The target was a CENP-V/GFA domain-containing protein from Phlebiopsis gigantea.

Target sequence: MASTQDPETKTYAGGCHCGRFRFTYPHAPFDDGQHDVCSCNCSICSKQGILWIYVPEDRFGFTRGGFDKLTSYNFNKKVISHYFCSTCGVACACIAGPMNVVAVNVRTLEGVELGNLKLKPFDGKSLP

Starting minibinder: QLLHSSGLSLKEILEILRILLRKYYDTKDKKEKYDYKKQARRFIKENDISDKDIFKAVMEYQQ

Modelled complex:
Amino acid sequence: MASTQDPETKTYAGGCHCGRFRFTYPHAPFDDGQHDVCSCNCSICSKQGILWIYVPEDRFGFTRGGFDKLTSYNFNKKVISHYFCSTCGVACACIAGPMNVVAVNVRTLEGVELGNLKLKPFDGKSLP
Amino acid sequence: QLLHSSGLSLKEILEILRILLRKYYDTKDKKEKYDYKKQARRFIKENDISDKDIFKAVMEYQQ
């Protein structure tokens, strides 16, 4: 359980297609078949084909643009903000407001071997 | 059955988080809202709730 050595953190670069938005995402390697990547089945995630991985907001950094320049979309109770590039349409990230958590769209990250991902379904469609 | 240091199961921990988040989102009084936000953040820290599980709890409220 306790470990004297943590996995080495890697910095992934990513962004939208048109280049208006670029960002970095520090995480332990997650495209090695050993980390769960979230496959959400909620309506918007299904339509966009998004795969999520999570980071605290203060570790997610833009190198070009920012959340204030991305286009936000909210629905239902509007507690999650979905951010996409209005020029090229790429969905970049979601924020769970005051909880300081960012979900990054894995498809925006460079050098990720999508075929090597361990996908874990998240049932966003079902409610308690 | 997995238990955290508090003696609660993960399921019980996440249910409490959902209750705190619901109170935060539903409360209109600014002081009470701030207090619920603090309670939720403290509870998350004390129980080492993962970013994934935090986001899941928020997603449940949104749906």

Every structure and every effect on binding described here was predicted by computer, not measured.

The first step put histidine in place of Leu21 and arginine in place of Tyr25 in the binder's first helix, where the old residues rested on the target's Met99 and Val79. The variant underperformed the starting design in silico and was dropped. It could not be placed reliably, perhaps because polar groups suited these greasy partners poorly.

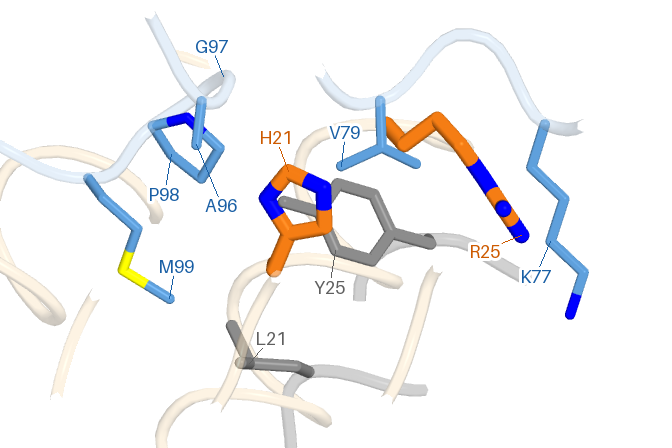
Histidine at 21 and arginine at 25 near target Val79 and Met99, with old side chains gray, new ones orange and target residues blue. In every panel, a dashed line is a polar contact in that particular model; only those that persist from model to model count as bonds in the text.

Moving to the third helix, we had leucine in place of Met59, which touched target Cys42, Ile80 and Phe122, and phenylalanine in place of Tyr61, which met Val79 and hydrogen-bonded to Lys77 through a backbone group. In silico this matched the running best, and it was not kept. Leucine traded Cys42 for Leu127, apparently a passable exchange, while phenylalanine only grazed its partners.

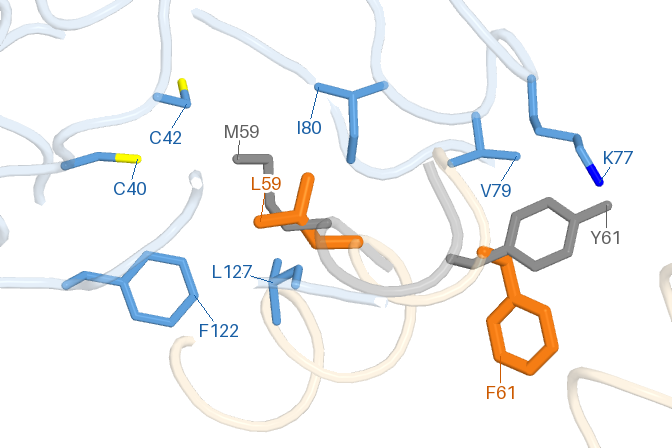
Leucine at 59 and phenylalanine at 61 near target Lys77, Val79, Ile80 and Phe122.

Step three tried arginine in place of Tyr24, asparagine in place of Tyr25, aspartate in place of Met59 and arginine in place of the terminal Gln63. The originals touched target Pro98, Val79, the Ile80 patch and Leu127, respectively. The set underperformed in silico. No dependable binding arrangement emerged; adding charges beside nonpolar surfaces was a plausible cause.

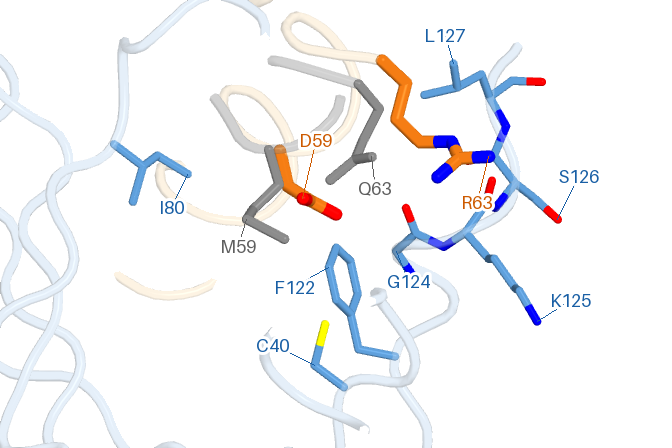
Arginine at 63 and aspartate at 59, overlaid on the earlier pose near target Ile80, Phe122 and Leu127.

Next came glutamine in place of Asp51, which touched target Pro56 and Val101, and valine in place of Phe55, which lay against Tyr54, Ile80, Cys94, Ile95, Ala96, Val101 and Ala103. The pair drew level in silico and was set aside. Valine reached only Tyr54 and Val101, but glutamine's new hydrogen bond to the target's Val55 backbone may have compensated.

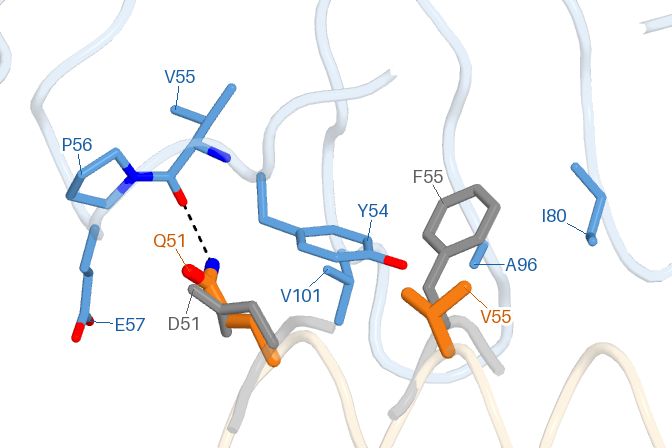
Valine at 55 and glutamine at 51 near target Tyr54, Val55 and Val101.

Step five placed arginine at Lys52, aspartate at Phe55, arginine at Lys56 and histidine at Gln62. Along this third helix, Lys52 had touched target Tyr54, Phe55 its broad patch, Lys56 Phe122, and Gln62 both Val79 and Ile80. The result underperformed in silico. Its placement was uncertain, though aspartate facing a largely hydrophobic patch was an obvious suspect.

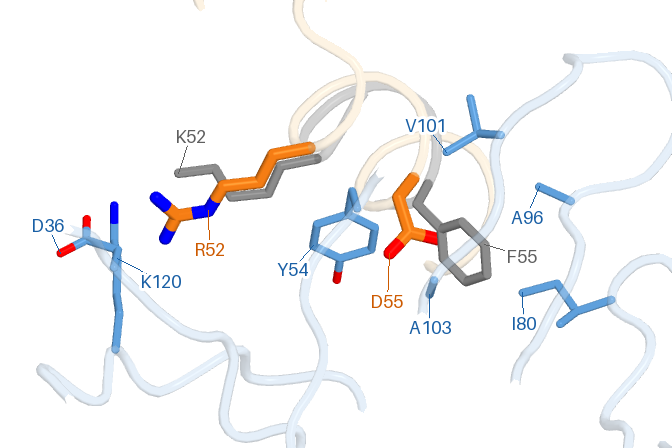
Aspartate at 55 and arginine at 52, overlaid on the earlier pose near target Tyr54, Val101 and Lys120.

Then we had glutamate in place of Lys52, which leaned on target Tyr54 close to the positively charged Lys120. This outperformed the starting design in silico and became the running best. Glutamate kept the Tyr54 contact, so relief of charge repulsion was the likely reason.

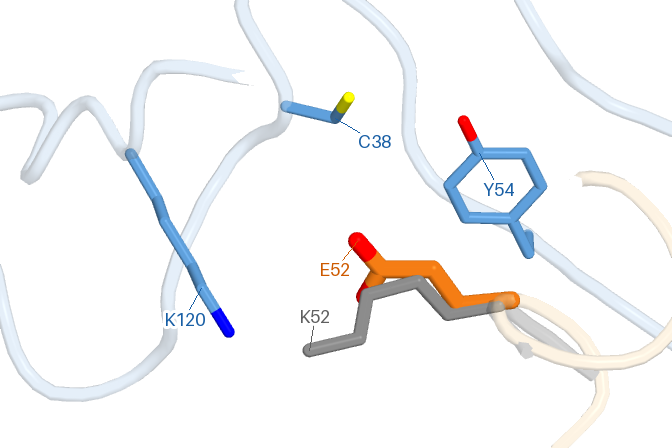
Glutamate at 52 near target Tyr54 and Lys120.

Step seven brought histidine in place of Lys56, beside target Phe122, and asparagine in place of Gln62, which hydrogen-bonded to the backbone of Val79 and Ile80. Together they outperformed the running best in silico and were carried forward. Histidine added a hydrogen bond to Tyr54. The shorter asparagine bonded to the backbone of Phe75, Lys78 and Val79, and its own backbone to that of Lys77. Either substitution could have helped.

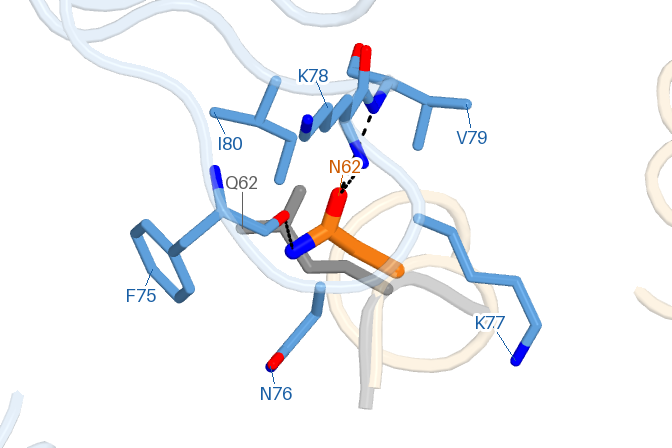
Asparagine at 62 beside the target segment from Phe75 to Ile80.

The eighth step used isoleucine in place of Leu21, on target Met99, with tyrosine in place of Asp51, glutamine in place of Glu52 and glutamine in place of Phe55, all neighbors of target Tyr54. In silico, it underperformed. Tyrosine kept the old contacts and Gln52 added Cys38, but isoleucine left Met99 and Gln55 retained only Tyr54. Lost hydrophobic packing probably mattered.

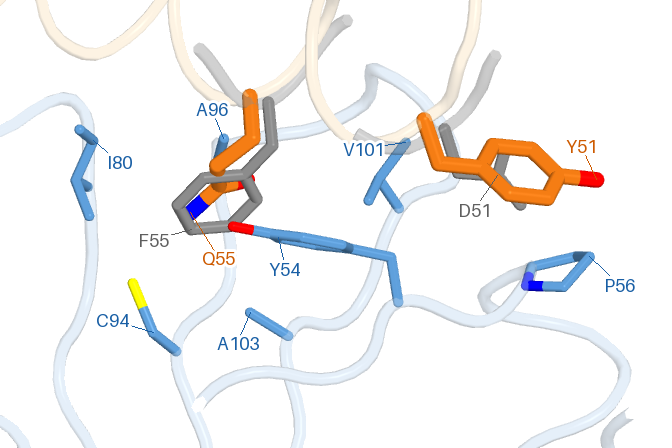
Glutamine at 55 and tyrosine at 51 near target Tyr54, Pro56 and Val101.

Step nine put lysine in place of Ile19 and leucine in place of Lys23, first-helix positions without lasting target contact. It also put phenylalanine in place of Tyr24 and leucine in place of the second helix's Lys37, both against target Pro98. The combination outperformed the running best in silico and replaced it. Positions 19 and 23 stayed clear, Leu37 kept Pro98, and Phe24 touched Met99 as well. Binder Tyr25 exchanged Pro98 packing for a hydrogen bond to Gly97's backbone. A greasier surface may have suited this loop.

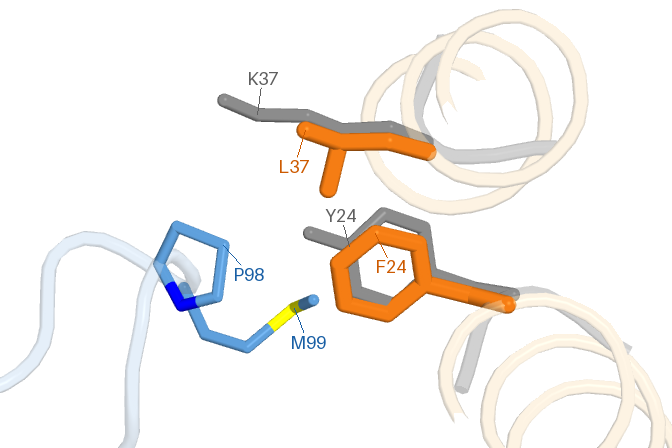
Phenylalanine at 24 and leucine at 37 near target Pro98 and Met99.

Now consider methionine in place of Phe55, whose ring spanned the target patch including Tyr54, Ile80 and Ala103. This lone substitution underperformed in silico. Methionine lost Ile80 and Ala103, and binder Tyr25 lost its hydrogen bond, suggesting that a flexible chain filled the site less well than a ring.

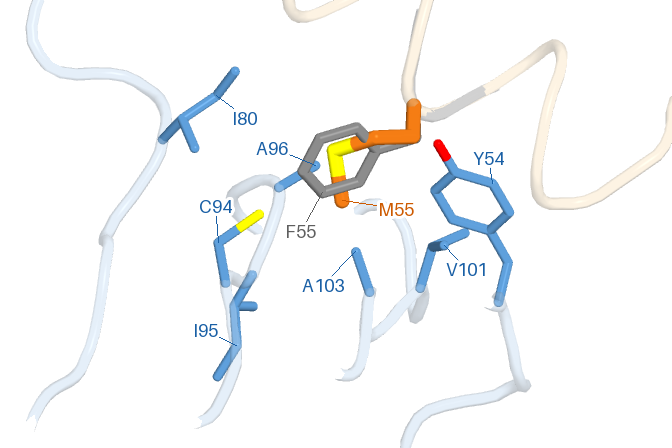
Methionine at 55 near target Tyr54, Ile80, Ala96 and Ala103.

Step eleven tried leucine in place of Tyr25, glutamine in place of Val58, serine in place of Met59 and leucine in place of Asn62. All the originals touched target Val79 or Ile80, and Tyr25 and Asn62 also made hydrogen bonds. It underperformed by a wide margin in silico. Leu25 disengaged, Gln58 shifted toward the Ala96 to Met99 stretch, and serine kept only Ile80. Leucine's side chain could not reproduce asparagine's hydrogen bonds, probably a costly loss.

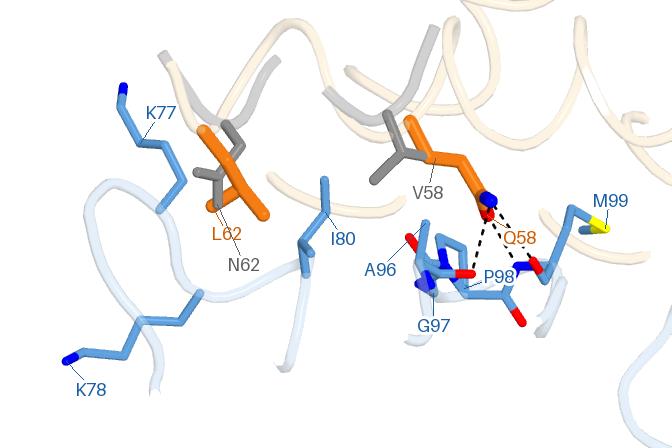
Leucine at 62 and glutamine at 58 near target Lys77, Ile80, Ala96 and Met99.

Proline in place of Asp51 followed, early in the third helix against target Tyr54, Pro56 and Val101. Performance in silico was essentially unchanged, so aspartate stayed. Proline kept the same partners, suggesting that the charge was dispensable.

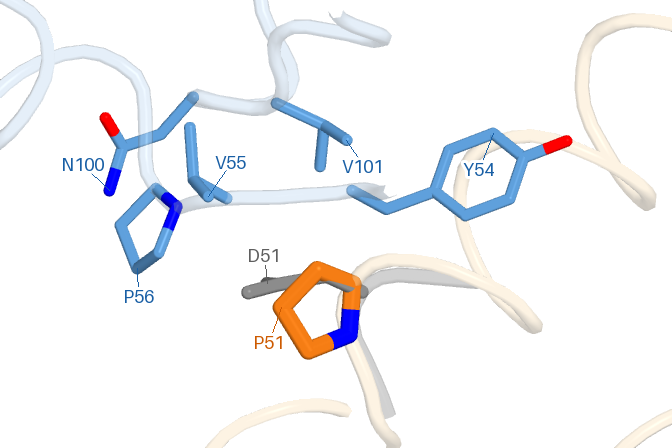
Proline at 51 near target Tyr54, Pro56 and Val101.

At the binder's tail, lysine in place of Gln63 altered a residue touching target Leu127 and Pro128. It tied with the running best in silico and was not adopted. Lysine gave up Pro128 and hydrogen-bonded to Lys125's backbone, perhaps an even trade.

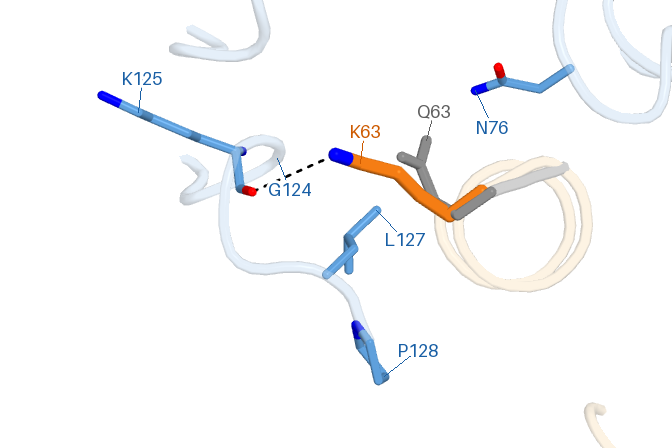
Lysine at 63 near target Lys125, Leu127 and Pro128.

Step fourteen combined asparagine in place of Tyr25, valine in place of His56, tryptophan in place of Met59 and glutamine in place of Asn62. The originals hydrogen-bonded to target Gly97, bonded to Tyr54, touched Ile80, Phe122 and Leu127, and gripped the Phe75 to Val79 loop, respectively. The variant heavily underperformed in silico. Tryptophan reached Cys42 and His82, but the bonds to Gly97 and Tyr54 vanished, and glutamine bonded only to Val79 and Ile80. Those losses likely outweighed the extra packing.

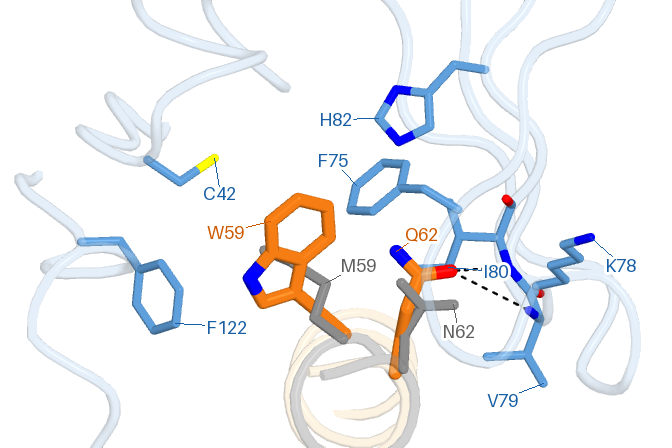
Glutamine at 62 and tryptophan at 59 near target Val79, Ile80, His82 and Phe122.

We then had proline in place of Glu52 and phenylalanine in place of His56, both contacting target Tyr54; phenylalanine in place of Tyr61, on Lys77 and Val79; and isoleucine in place of Gln63, on Leu127 and Pro128. In silico this underperformed badly. Proline kept Tyr54, but Phe56 could not hydrogen-bond to it, Phe61 made only glancing contact, and isoleucine lost Leu127. The lost bond and charge may have contributed, and proline may have strained the helix.

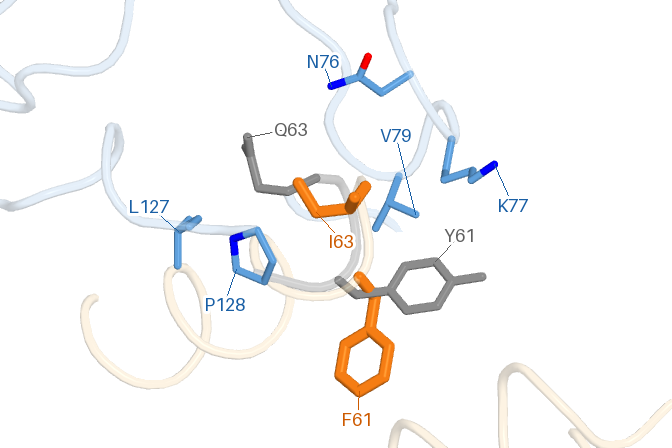
Isoleucine at 63 and phenylalanine at 61 near target Lys77, Val79, Leu127 and Pro128.

Step sixteen put alanine in place of Ile13, in the first helix away from the target; threonine in place of Ile54, on target Met99 and Val101; glutamine in place of Met59, on Ile80, Phe122 and Leu127; and alanine in place of Glu60, on Leu127. It outperformed the running best in silico and was kept. The new residues retained those partners except Phe122. Elsewhere, binder Glu52 formed a salt bridge with Lys120 and Arg18 reached Pro128, but other contacts disappeared, leaving the gain without a clear explanation.

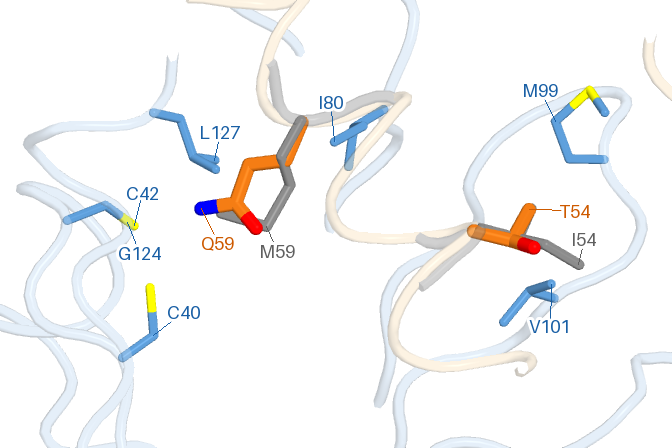
Glutamine at 59 and threonine at 54 near target Ile80, Met99, Val101 and Leu127.

That design, carrying steps six, seven, nine and sixteen, was the overall best. It far outperformed the start in silico, with a confidently predicted interface.

Final sequence: QLLHSSGLSLKEALEILRKLLRLFYDTKDKKEKYDYLKQARRFIKENDISDEDTFHAVQAYNQ

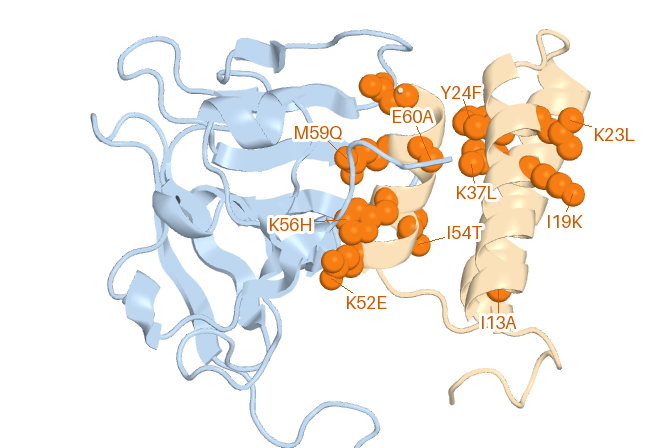
The final complex, target pale blue and binder pale orange, with substituted side chains as orange spheres.

So what did this target want? The predictions favored a third helix carrying phenylalanine at 55 on the patch around target Tyr54 and Val101, and glutamate at 52 near Lys120. These were the best-isolated preferences, although valine at 55 was tolerated alongside glutamine at 51.

Grouped substitutions suggested histidine at 56 to bond with Tyr54, and asparagine at 62 for the backbone of the Phe75 to Val79 loop. They also favored nonpolar side chains at 21, 24, 37 and 58 around Pro98 and Met99, with tyrosine at 25 reaching Val79 and Gly97. Positions 51, 59 and 63 allowed some variety. The predictions argued against lysine at 52, methionine or polar residues at 55, and combinations that removed Tyr25 or sacrificed the hydrogen bonds at 56 and 62.